# Reading an antibody interface on a dynein light chain

The surface covered by this antibody Fv was mostly helical, with a hydrophobic patch among acidic and basic side chains and a short stretch of strand and loop alongside. It belonged to the dynein light chain of Meloidogyne graminicola. Every structure and binding outcome here came from computation rather than experiment.

Target sequence: MTTKMIGNKKITILNSDMSKEMETEAIDCAFLAVIKHTNKLEIANYIQDKFDNKYGKYWCCIVGPPTFASTVRYKPNHHICFNLDQLCILLYKTH

Starting design: VH: EVQLVQSGAEVKKPGSSVKVSCKASGGTSDIYLISWVRQAPGQGLEWMGGIIPVINLANYAQKFQGRVTITADESTSTAYMELSSLRSEDTAVYYCARRELDIPGLVIWGQGTLVTVSS VL: NFMLTQPHSVSESPGKTVTISCTRSSGSISGDYVYWYQQRPGSAPTTVIYRGNKRPSGVPDRFSGSIDSSSNSASLTISGLKTEDEADYYCQSREGIFSPWVFGGGTKLTVL

The predicted pose of the binder on its target:
Amino acid sequence: MTTKMIGNKKITILNSDMSKEMETEAIDCAFLAVIKHTNKLEIANYIQDKFDNKYGKYWCCIVGPPTFASTVRYKPNHHICFNLDQLCILLYKTH
Amino acid sequence: EVQLVQSGAEVKKPGSSVKVSCKASGGTSDIYLISWVRQAPGQGLEWMGGIIPVINLANYAQKFQGRVTITADESTSTAYMELSSLRSEDTAVYYCARRELDIPGLVIWGQGTLVTVSS
Amino acid sequence: NFMLTQPHSVSESPGKTVTISCTRSSGSISGDYVYWYQQRPGSAPTTVIYRGNKRPSGVPDRFSGSIDSSSNSASLTISGLKTEDEADYYCQSREGIFSPWVFGGGTKLTVL
């Protein structure tokens, strides 16, 4: 729905109930993750670890190719799905 | 321990440009931000812009957009700030400051570079 | 898009405790980390608090930082004041790592 650019990378927020501050943190963490890692599992682990440390456990992060569908149970106001270039990233807190 | 050493003081005429360097020694992180902050005499700290060298991503304060260019040379561990079309109001001490981004740590400051703009 | 407001000056006697406030105008003070810088006359700033409440090596434990979400503010507290603590103090924050830095206006601490 919402598209923005950070440098030469395109970010598209598909669905979010996060606060603006938490949403920014999710995007920042994903950006740092792709700078450090090319492996999708390592990207997901990086983001999950950052969110666990900042906002408390337990977070789940799923990184895949563009356009996957998901349904997950999550704590209200703790869910985002967004694209970073050709990656789709789902991040949510379970409870 | 990271240390930042800046180039020496400069005296410039209005309308000219200045380029200040900021050389790091002892860094431990690949992902860091270099910010440029100035302080006019008797005034507070004013952010001018910054750069993330590993991805060559620069960001500028709106006030300085079009007059400031921030660059980095990773091979020499040196960042640069160039301010053009100088005016007397640009007389200030210019600081660089480094913050690690991937392992949040403290901010380390350079010693400052006095730039005096006078006719 | 926010401002950080500090008192212009504070003063206190040696051995006493002072608290310097830093109030954020919009958005949450907890949205990113708050830093505190000390600047003695004629010198570059140095970090005395990072990540809201952490001290760099070499900064005395009488310096402490805190966050108060209810007042949307950060505080720098200096106990056991010494004459060497006389300086300008700035808070700094930002909304994200790719966002502009925002400084408070600075607070001049006088130790009488």

Binder residues carry HC (heavy chain) or LC (light chain), and unlabelled residues belong to the target. Numbering is sequential along each chain and follows no antibody scheme.

At the start, HC Ile31 lay against Leu32, Ile35 and Lys36, HC Ile55 against Phe31 and Ile35, LC Ile97 against Asp28 and Leu32, and LC Phe98 against Ile6 and Phe31. HC Asp102 formed a salt bridge with Lys36. Each variant was built on and compared with the template, meaning the best design so far.

## 1. LC p.Phe98Tyr

Following LC p.Phe98Tyr, the binder was predicted to bind far less tightly. The phenylalanine in CDR-L3 had packed against Ile6 and Phe31, whereas the variant could not be placed reliably. The added hydroxyl may have been costly to bury in those nonpolar surroundings. The starting design remained the template.

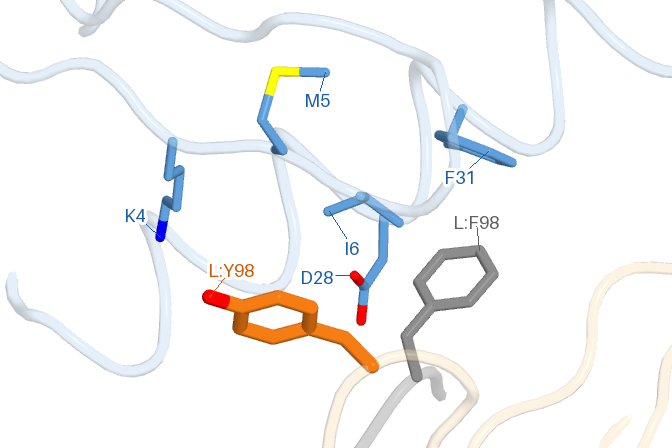
LC p.Phe98Tyr laid onto the earlier pose near Ile6 and Phe31, with the old side chain gray, the new one orange and target residues blue. Throughout, dashed lines are the polar contacts of just the one model drawn; a bond that most other predictions lack is treated as absent in the text.

## 2. LC p.Ile97His

When LC p.Ile97His was introduced, predicted binding weakened, and the template stood. The CDR-L3 isoleucine had touched Asp28 and Leu32 and made a backbone hydrogen bond to Asp28. No dependable pose emerged with histidine, whose flat, polar ring was perhaps a poor partner for Leu32.

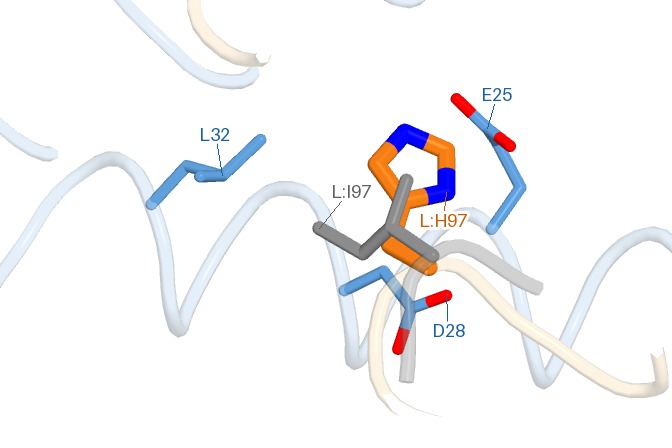
LC p.Ile97His beside Glu25, Asp28 and Leu32.

## 3. HC p.Ile31Arg and LC p.Phe98Leu

Once HC p.Ile31Arg and LC p.Phe98Leu were in place, modelled binding was far looser, and neither was kept. Arginine put a positive charge where CDR-H1 had met Leu32, Ile35 and Lys36, while leucine removed the ring that had met Ile6 and Phe31. Repulsion and lost packing were both plausible, but the pose was uncertain and the effects inseparable.

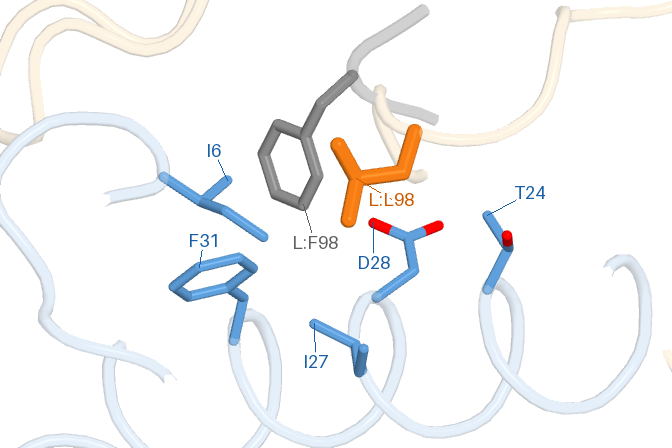
LC p.Phe98Leu near Ile6, Ile27 and Phe31.

## 4. HC p.Leu106Gly and LC p.Asp32Asn

Following HC p.Leu106Gly and LC p.Asp32Asn, the binder was expected to bind more tightly. In CDR-L1, LC Asp32 had only grazed Lys54, whereas asparagine hydrogen-bonded to both Glu25 and Lys54. A neutral amide, able to donate and accept hydrogen bonds, probably suited these oppositely charged neighbours. HC position 106 in CDR-H3 made no stable contact either way, although an indirect contribution remained possible.

Elsewhere, HC Ile52 replaced HC Ile55 against Phe31, and LC Phe98 left Ile6. Both mutations entered the template.

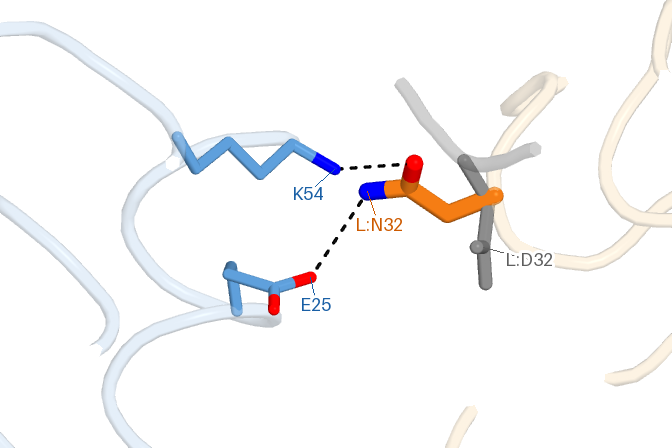
LC p.Asp32Asn with Glu25 and Lys54.

## 5. LC p.Asn32Gly and LC p.Ile97Trp

When LC p.Asn32Gly and LC p.Ile97Trp were introduced, computed binding weakened sharply, and no trustworthy pose was found. Glycine removed the amide that had bonded to Glu25 and Lys54, and tryptophan may have been too bulky for isoleucine's place against Asp28, Phe31 and Leu32. Either could have been responsible, and both were dropped.

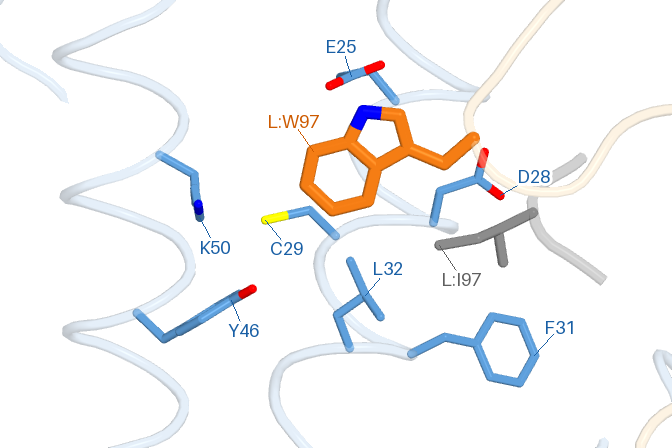
LC p.Ile97Trp among Asp28, Phe31 and Leu32.

## 6. LC p.Gly96Met and LC p.Ile97Lys

Once LC p.Gly96Met and LC p.Ile97Lys were made, the binder was predicted to hold the target more loosely. Methionine reached Lys4, Thr24 and Ile27, where glycine had merely brushed Asp28. Lysine kept the Asp28 contacts but lost Phe31 and Leu32, and LC Asn32 lost its bond to Glu25. These losses apparently outweighed the new packing, and the template was unchanged.

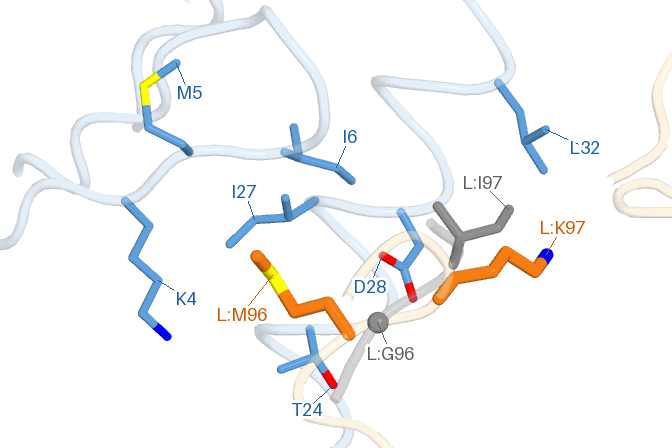
LC p.Gly96Met and LC p.Ile97Lys with Lys4, Thr24, Ile27, Asp28 and Leu32.

## 7. HC p.Ile31Tyr and LC p.Ile97Met

Following HC p.Ile31Tyr and LC p.Ile97Met, the binder was expected to bind about as tightly as the template. Tyrosine preserved the packing against Ile35 and Lys36, and methionine held Asp28 and Leu32, though not Phe31. Both seemed to offer enough nonpolar surface to stand in for isoleucine, but neither was carried forward.

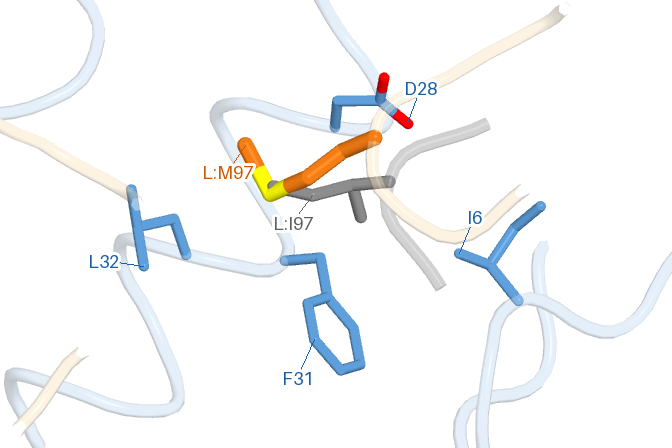
LC p.Ile97Met beside Asp28, Phe31 and Leu32.

## 8. HC p.Ile52Tyr

When HC p.Ile52Tyr was introduced, modelled binding weakened. Isoleucine in CDR-H2 had rested on Phe31, but tyrosine found no lasting contact. LC Ile97 also lost Phe31, suggesting that the larger ring disturbed the fit around this residue. The template kept its isoleucine.

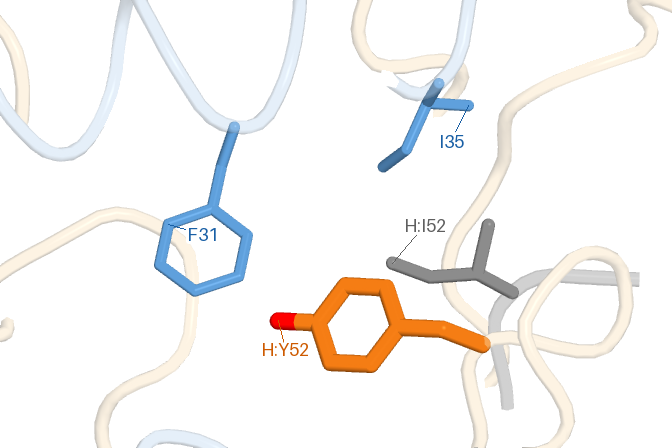
HC p.Ile52Tyr near Phe31 and Ile35.

## 9. HC p.Leu101Val and LC p.Asn32Tyr

Once HC p.Leu101Val and LC p.Asn32Tyr were in place, predicted binding was looser, and the pair was set aside. Valine in CDR-H3 still touched Leu32, as leucine had. Tyrosine lay against Glu21 but gave up the hydrogen bonds to Glu25 and Lys54. That exchange was a plausible cause, although the shorter valine could also have mattered.

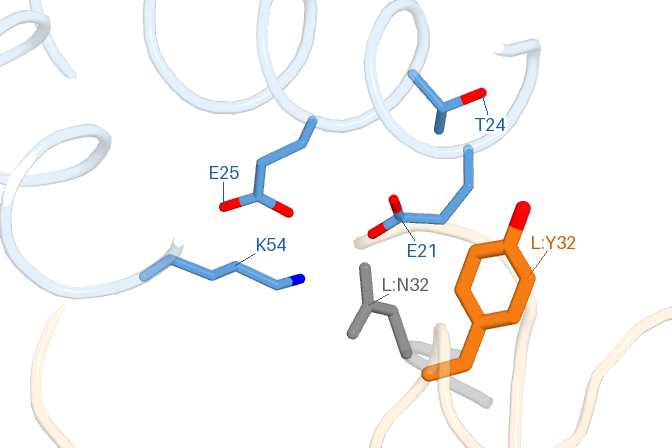
LC p.Asn32Tyr with Glu21, Glu25 and Lys54.

## 10. LC p.Ser30Asp and LC p.Tyr33Lys

Following LC p.Ser30Asp and LC p.Tyr33Lys, computed binding stayed about the same, and the template was retained. In CDR-L1, serine had hydrogen-bonded to Glu21 and tyrosine to Asp28. The new aspartate formed a salt bridge with Lys54 but sat near Glu21, while the new lysine paired with Glu25 but sat near Lys54. On this mixed surface, repulsion and lost bonds may have cancelled the added attraction.

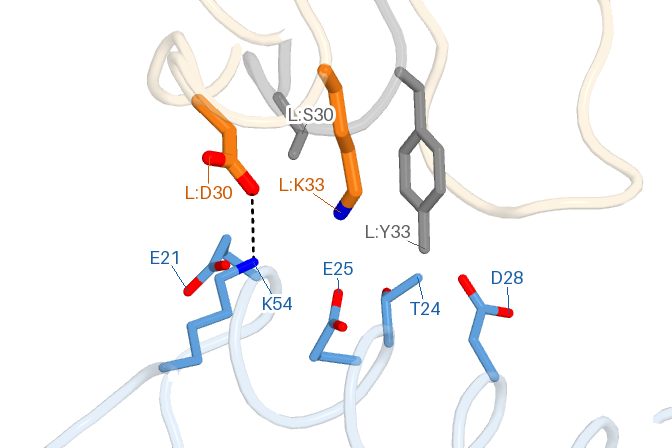
LC p.Ser30Asp and LC p.Tyr33Lys among Glu21, Glu25, Asp28 and Lys54.

## 11. HC p.Ile31Asp

When HC p.Ile31Asp was introduced, binding was predicted to weaken. Aspartate gained a salt bridge with Lys36 but surrendered isoleucine's packing against Ile35 and Lys36. Charged groups must shed water to pair, so the bridge probably repaid less than the nonpolar contact had provided. The mutation was not kept.

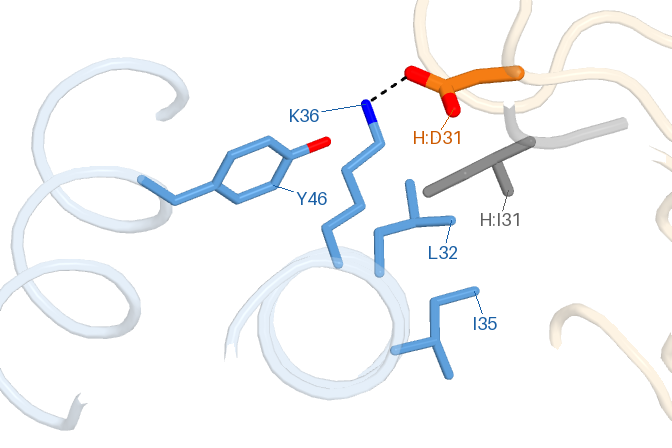
HC p.Ile31Asp beside Ile35 and Lys36.

## 12. HC p.Ile55Val and LC p.Arg51Phe

Once HC p.Ile55Val and LC p.Arg51Phe were made, modelled binding was tighter. Valine preserved the CDR-H2 contact with Ile35. In CDR-L2, arginine had stood close to the similarly charged Lys54, whereas phenylalanine made no persistent contact. Relief of repulsion was a reasonable explanation, though neither mutation was tested alone. Both joined the template.

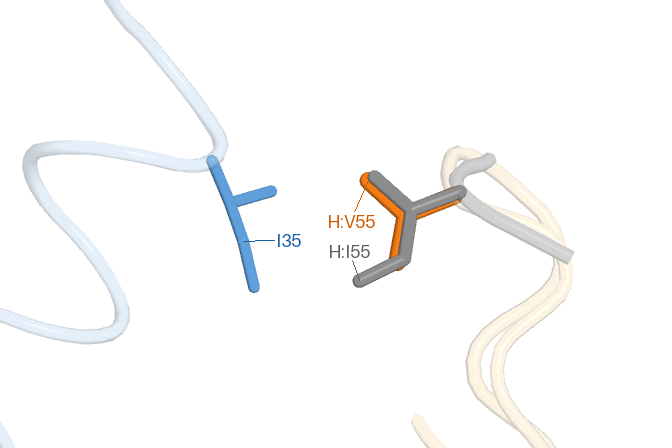
HC p.Ile55Val next to Ile35.

## 13. HC p.Val55Trp

Following HC p.Val55Trp, the binder was expected to bind far less tightly. Tryptophan touched Phe31 as well as valine's partner Ile35, but HC Leu57 and LC Phe98 both lost Phe31, and HC Asp102 lost its backbone hydrogen bond to Lys50. The large ring seemed to gain its contact at the expense of the wider interface. Valine stayed.

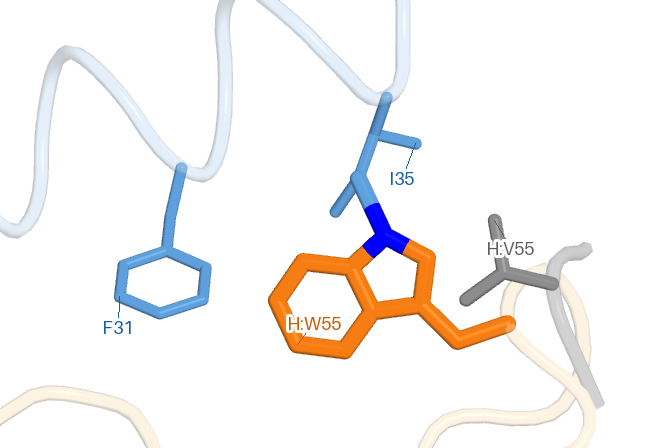
HC p.Val55Trp with Phe31 and Ile35.

## 14. HC p.Arg99Glu

When HC p.Arg99Glu was introduced, predicted binding improved. Neither residue at this CDR-H3 position engaged the target steadily, so direct contacts did not explain the gain. Nearby, however, HC Asp102 acquired a hydrogen bond to Tyr46 and a salt bridge with Lys50. The charge reversal may have repositioned the loop or suited it better to the target's lysines. This variant became the template.

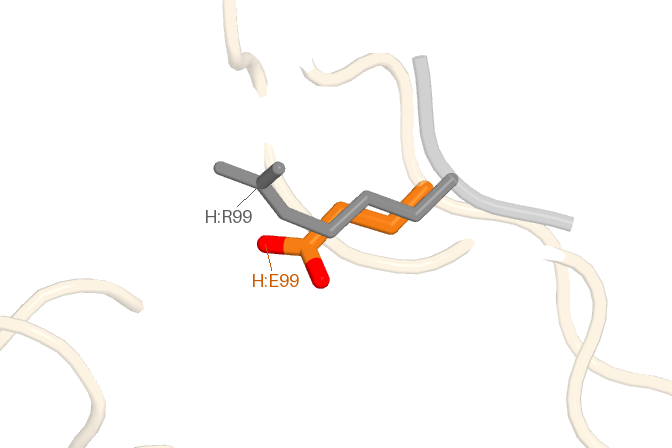
HC p.Arg99Glu, with no target residue close enough to be drawn.

## 15. HC p.Ile103Asp and LC p.Ile97Lys

Once HC p.Ile103Asp and LC p.Ile97Lys were in place, computed binding was looser, and both were discarded. HC Ile103 had only skimmed Lys50, and aspartate found no stable partner. Lysine retained Asp28 and Leu32 but lost Phe31, while HC Ile52 lost Phe31 and HC Leu101 lost Leu32. Thinner coverage of the hydrophobic patch was a likely cost, whichever mutation caused it.

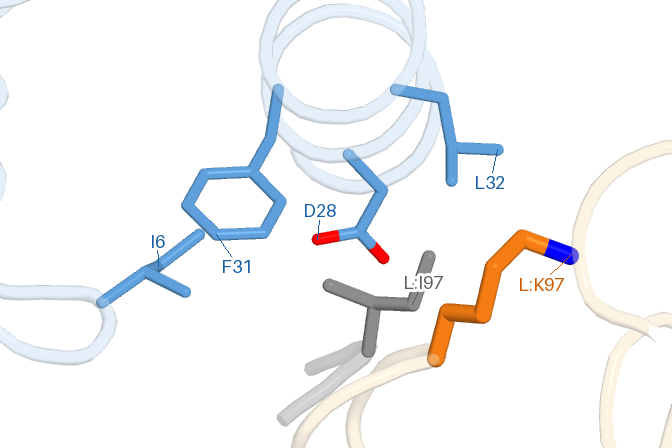
LC p.Ile97Lys near Asp28, Phe31 and Leu32.

## 16. HC p.Glu99Arg and LC p.Phe98Trp

Following HC p.Glu99Arg and LC p.Phe98Trp, the binder was predicted to bind less tightly. Tryptophan kept phenylalanine's contact with Gly7 and added Ile6. The restored arginine had no steady target partner, but HC Asp102 lost its Tyr46 hydrogen bond and Lys50 salt bridge. Reversing variant 14 could have accounted for the decline, leaving tryptophan's own effect unclear. The template stood.

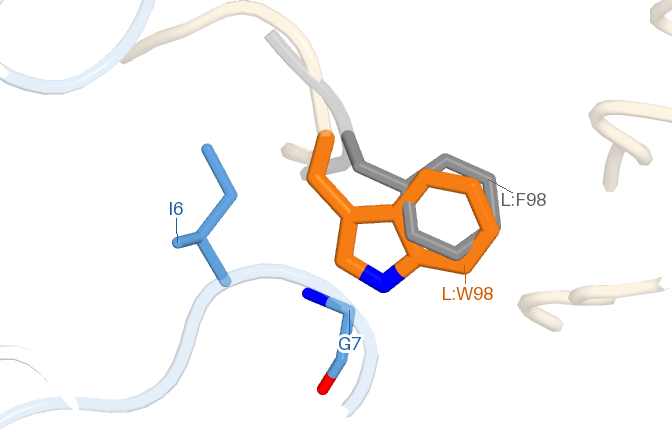
LC p.Phe98Trp beside Ile6 and Gly7.

## 17. HC p.Leu57Tyr and LC p.Asn32Lys

When HC p.Leu57Tyr and LC p.Asn32Lys were introduced, modelled binding weakened greatly. Tyrosine in CDR-H2 lay on Ile6 and Gly7, where leucine had met Phe31. Lysine replaced asparagine's hydrogen bond to the Glu21 backbone with a salt bridge to its side chain. The pose shifted, separating HC Ile52 from Phe31 and HC Leu101 from Leu32, which probably cost more than the new contacts returned. Neither mutation could be singled out, and neither was kept.

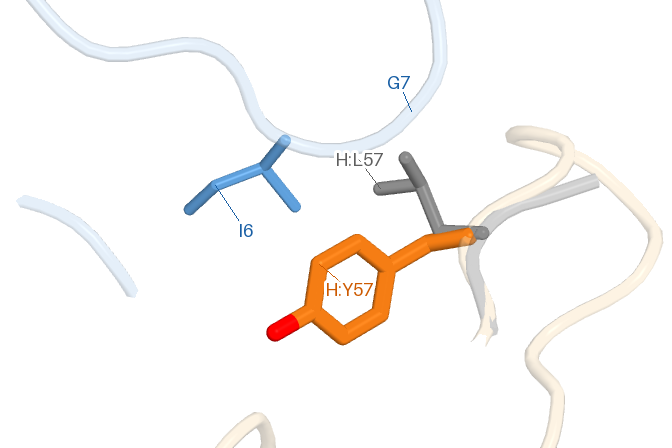
HC p.Leu57Tyr near Ile6 and Gly7, with the old binder laid onto the new pose.

## What the predictions favored

Variant 14 was the best overall and was predicted to bind far more tightly than the start. It carried HC p.Ile55Val, HC p.Arg99Glu, HC p.Leu106Gly, LC p.Asp32Asn and LC p.Arg51Phe, and its interface was modelled with confidence.

Final design: VH: EVQLVQSGAEVKKPGSSVKVSCKASGGTSDIYLISWVRQAPGQGLEWMGGIIPVVNLANYAQKFQGRVTITADESTSTAYMELSSLRSEDTAVYYCAREELDIPGGVIWGQGTLVTVSS VL: NFMLTQPHSVSESPGKTVTISCTRSSGSISGNYVYWYQQRPGSAPTTVIYFGNKRPSGVPDRFSGSIDSSSNSASLTISGLKTEDEADYYCQSREGIFSPWVFGGGTKLTVL

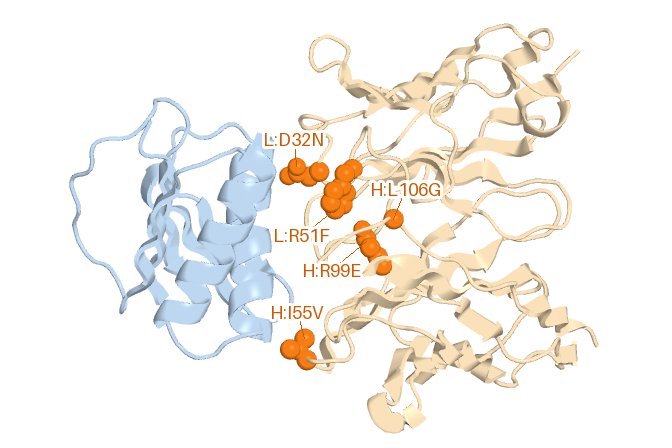
The final complex, with the target pale blue, the binder pale orange and side chains that differ from the start as orange spheres.

The predictions favored moderately sized nonpolar side chains over the hydrophobic patch: HC Ile31 and HC Val55 on Ile35, HC Ile52 and HC Leu57 on Phe31, HC Leu101 on Leu32, and LC Ile97 across Phe31 and Leu32. At LC position 98, phenylalanine was strongly preferred to tyrosine.

Around the patch, they favored an acidic CDR-H3, with HC Asp102 engaging Lys36, Tyr46 and Lys50 and HC Glu99 apparently helping indirectly. Near the mixed charges of Glu21, Glu25 and Lys54, the best design used neutral residues, including LC Asn32 and LC Phe51. LC Tyr33 hydrogen-bonded to Asp28, and LC Glu95 paired with Lys20.

The predictions argued against large aromatic rings at HC positions 52 and 55, aspartate at HC position 31 and histidine at LC position 97. Paired mutations also cast doubt on lysine or tryptophan at LC position 97, tyrosine at HC position 57 and the replacements tried for LC Asn32. Above all, they disfavored giving up packing on Phe31, Leu32 and Ile35 in exchange for a new salt bridge or a bulkier contact.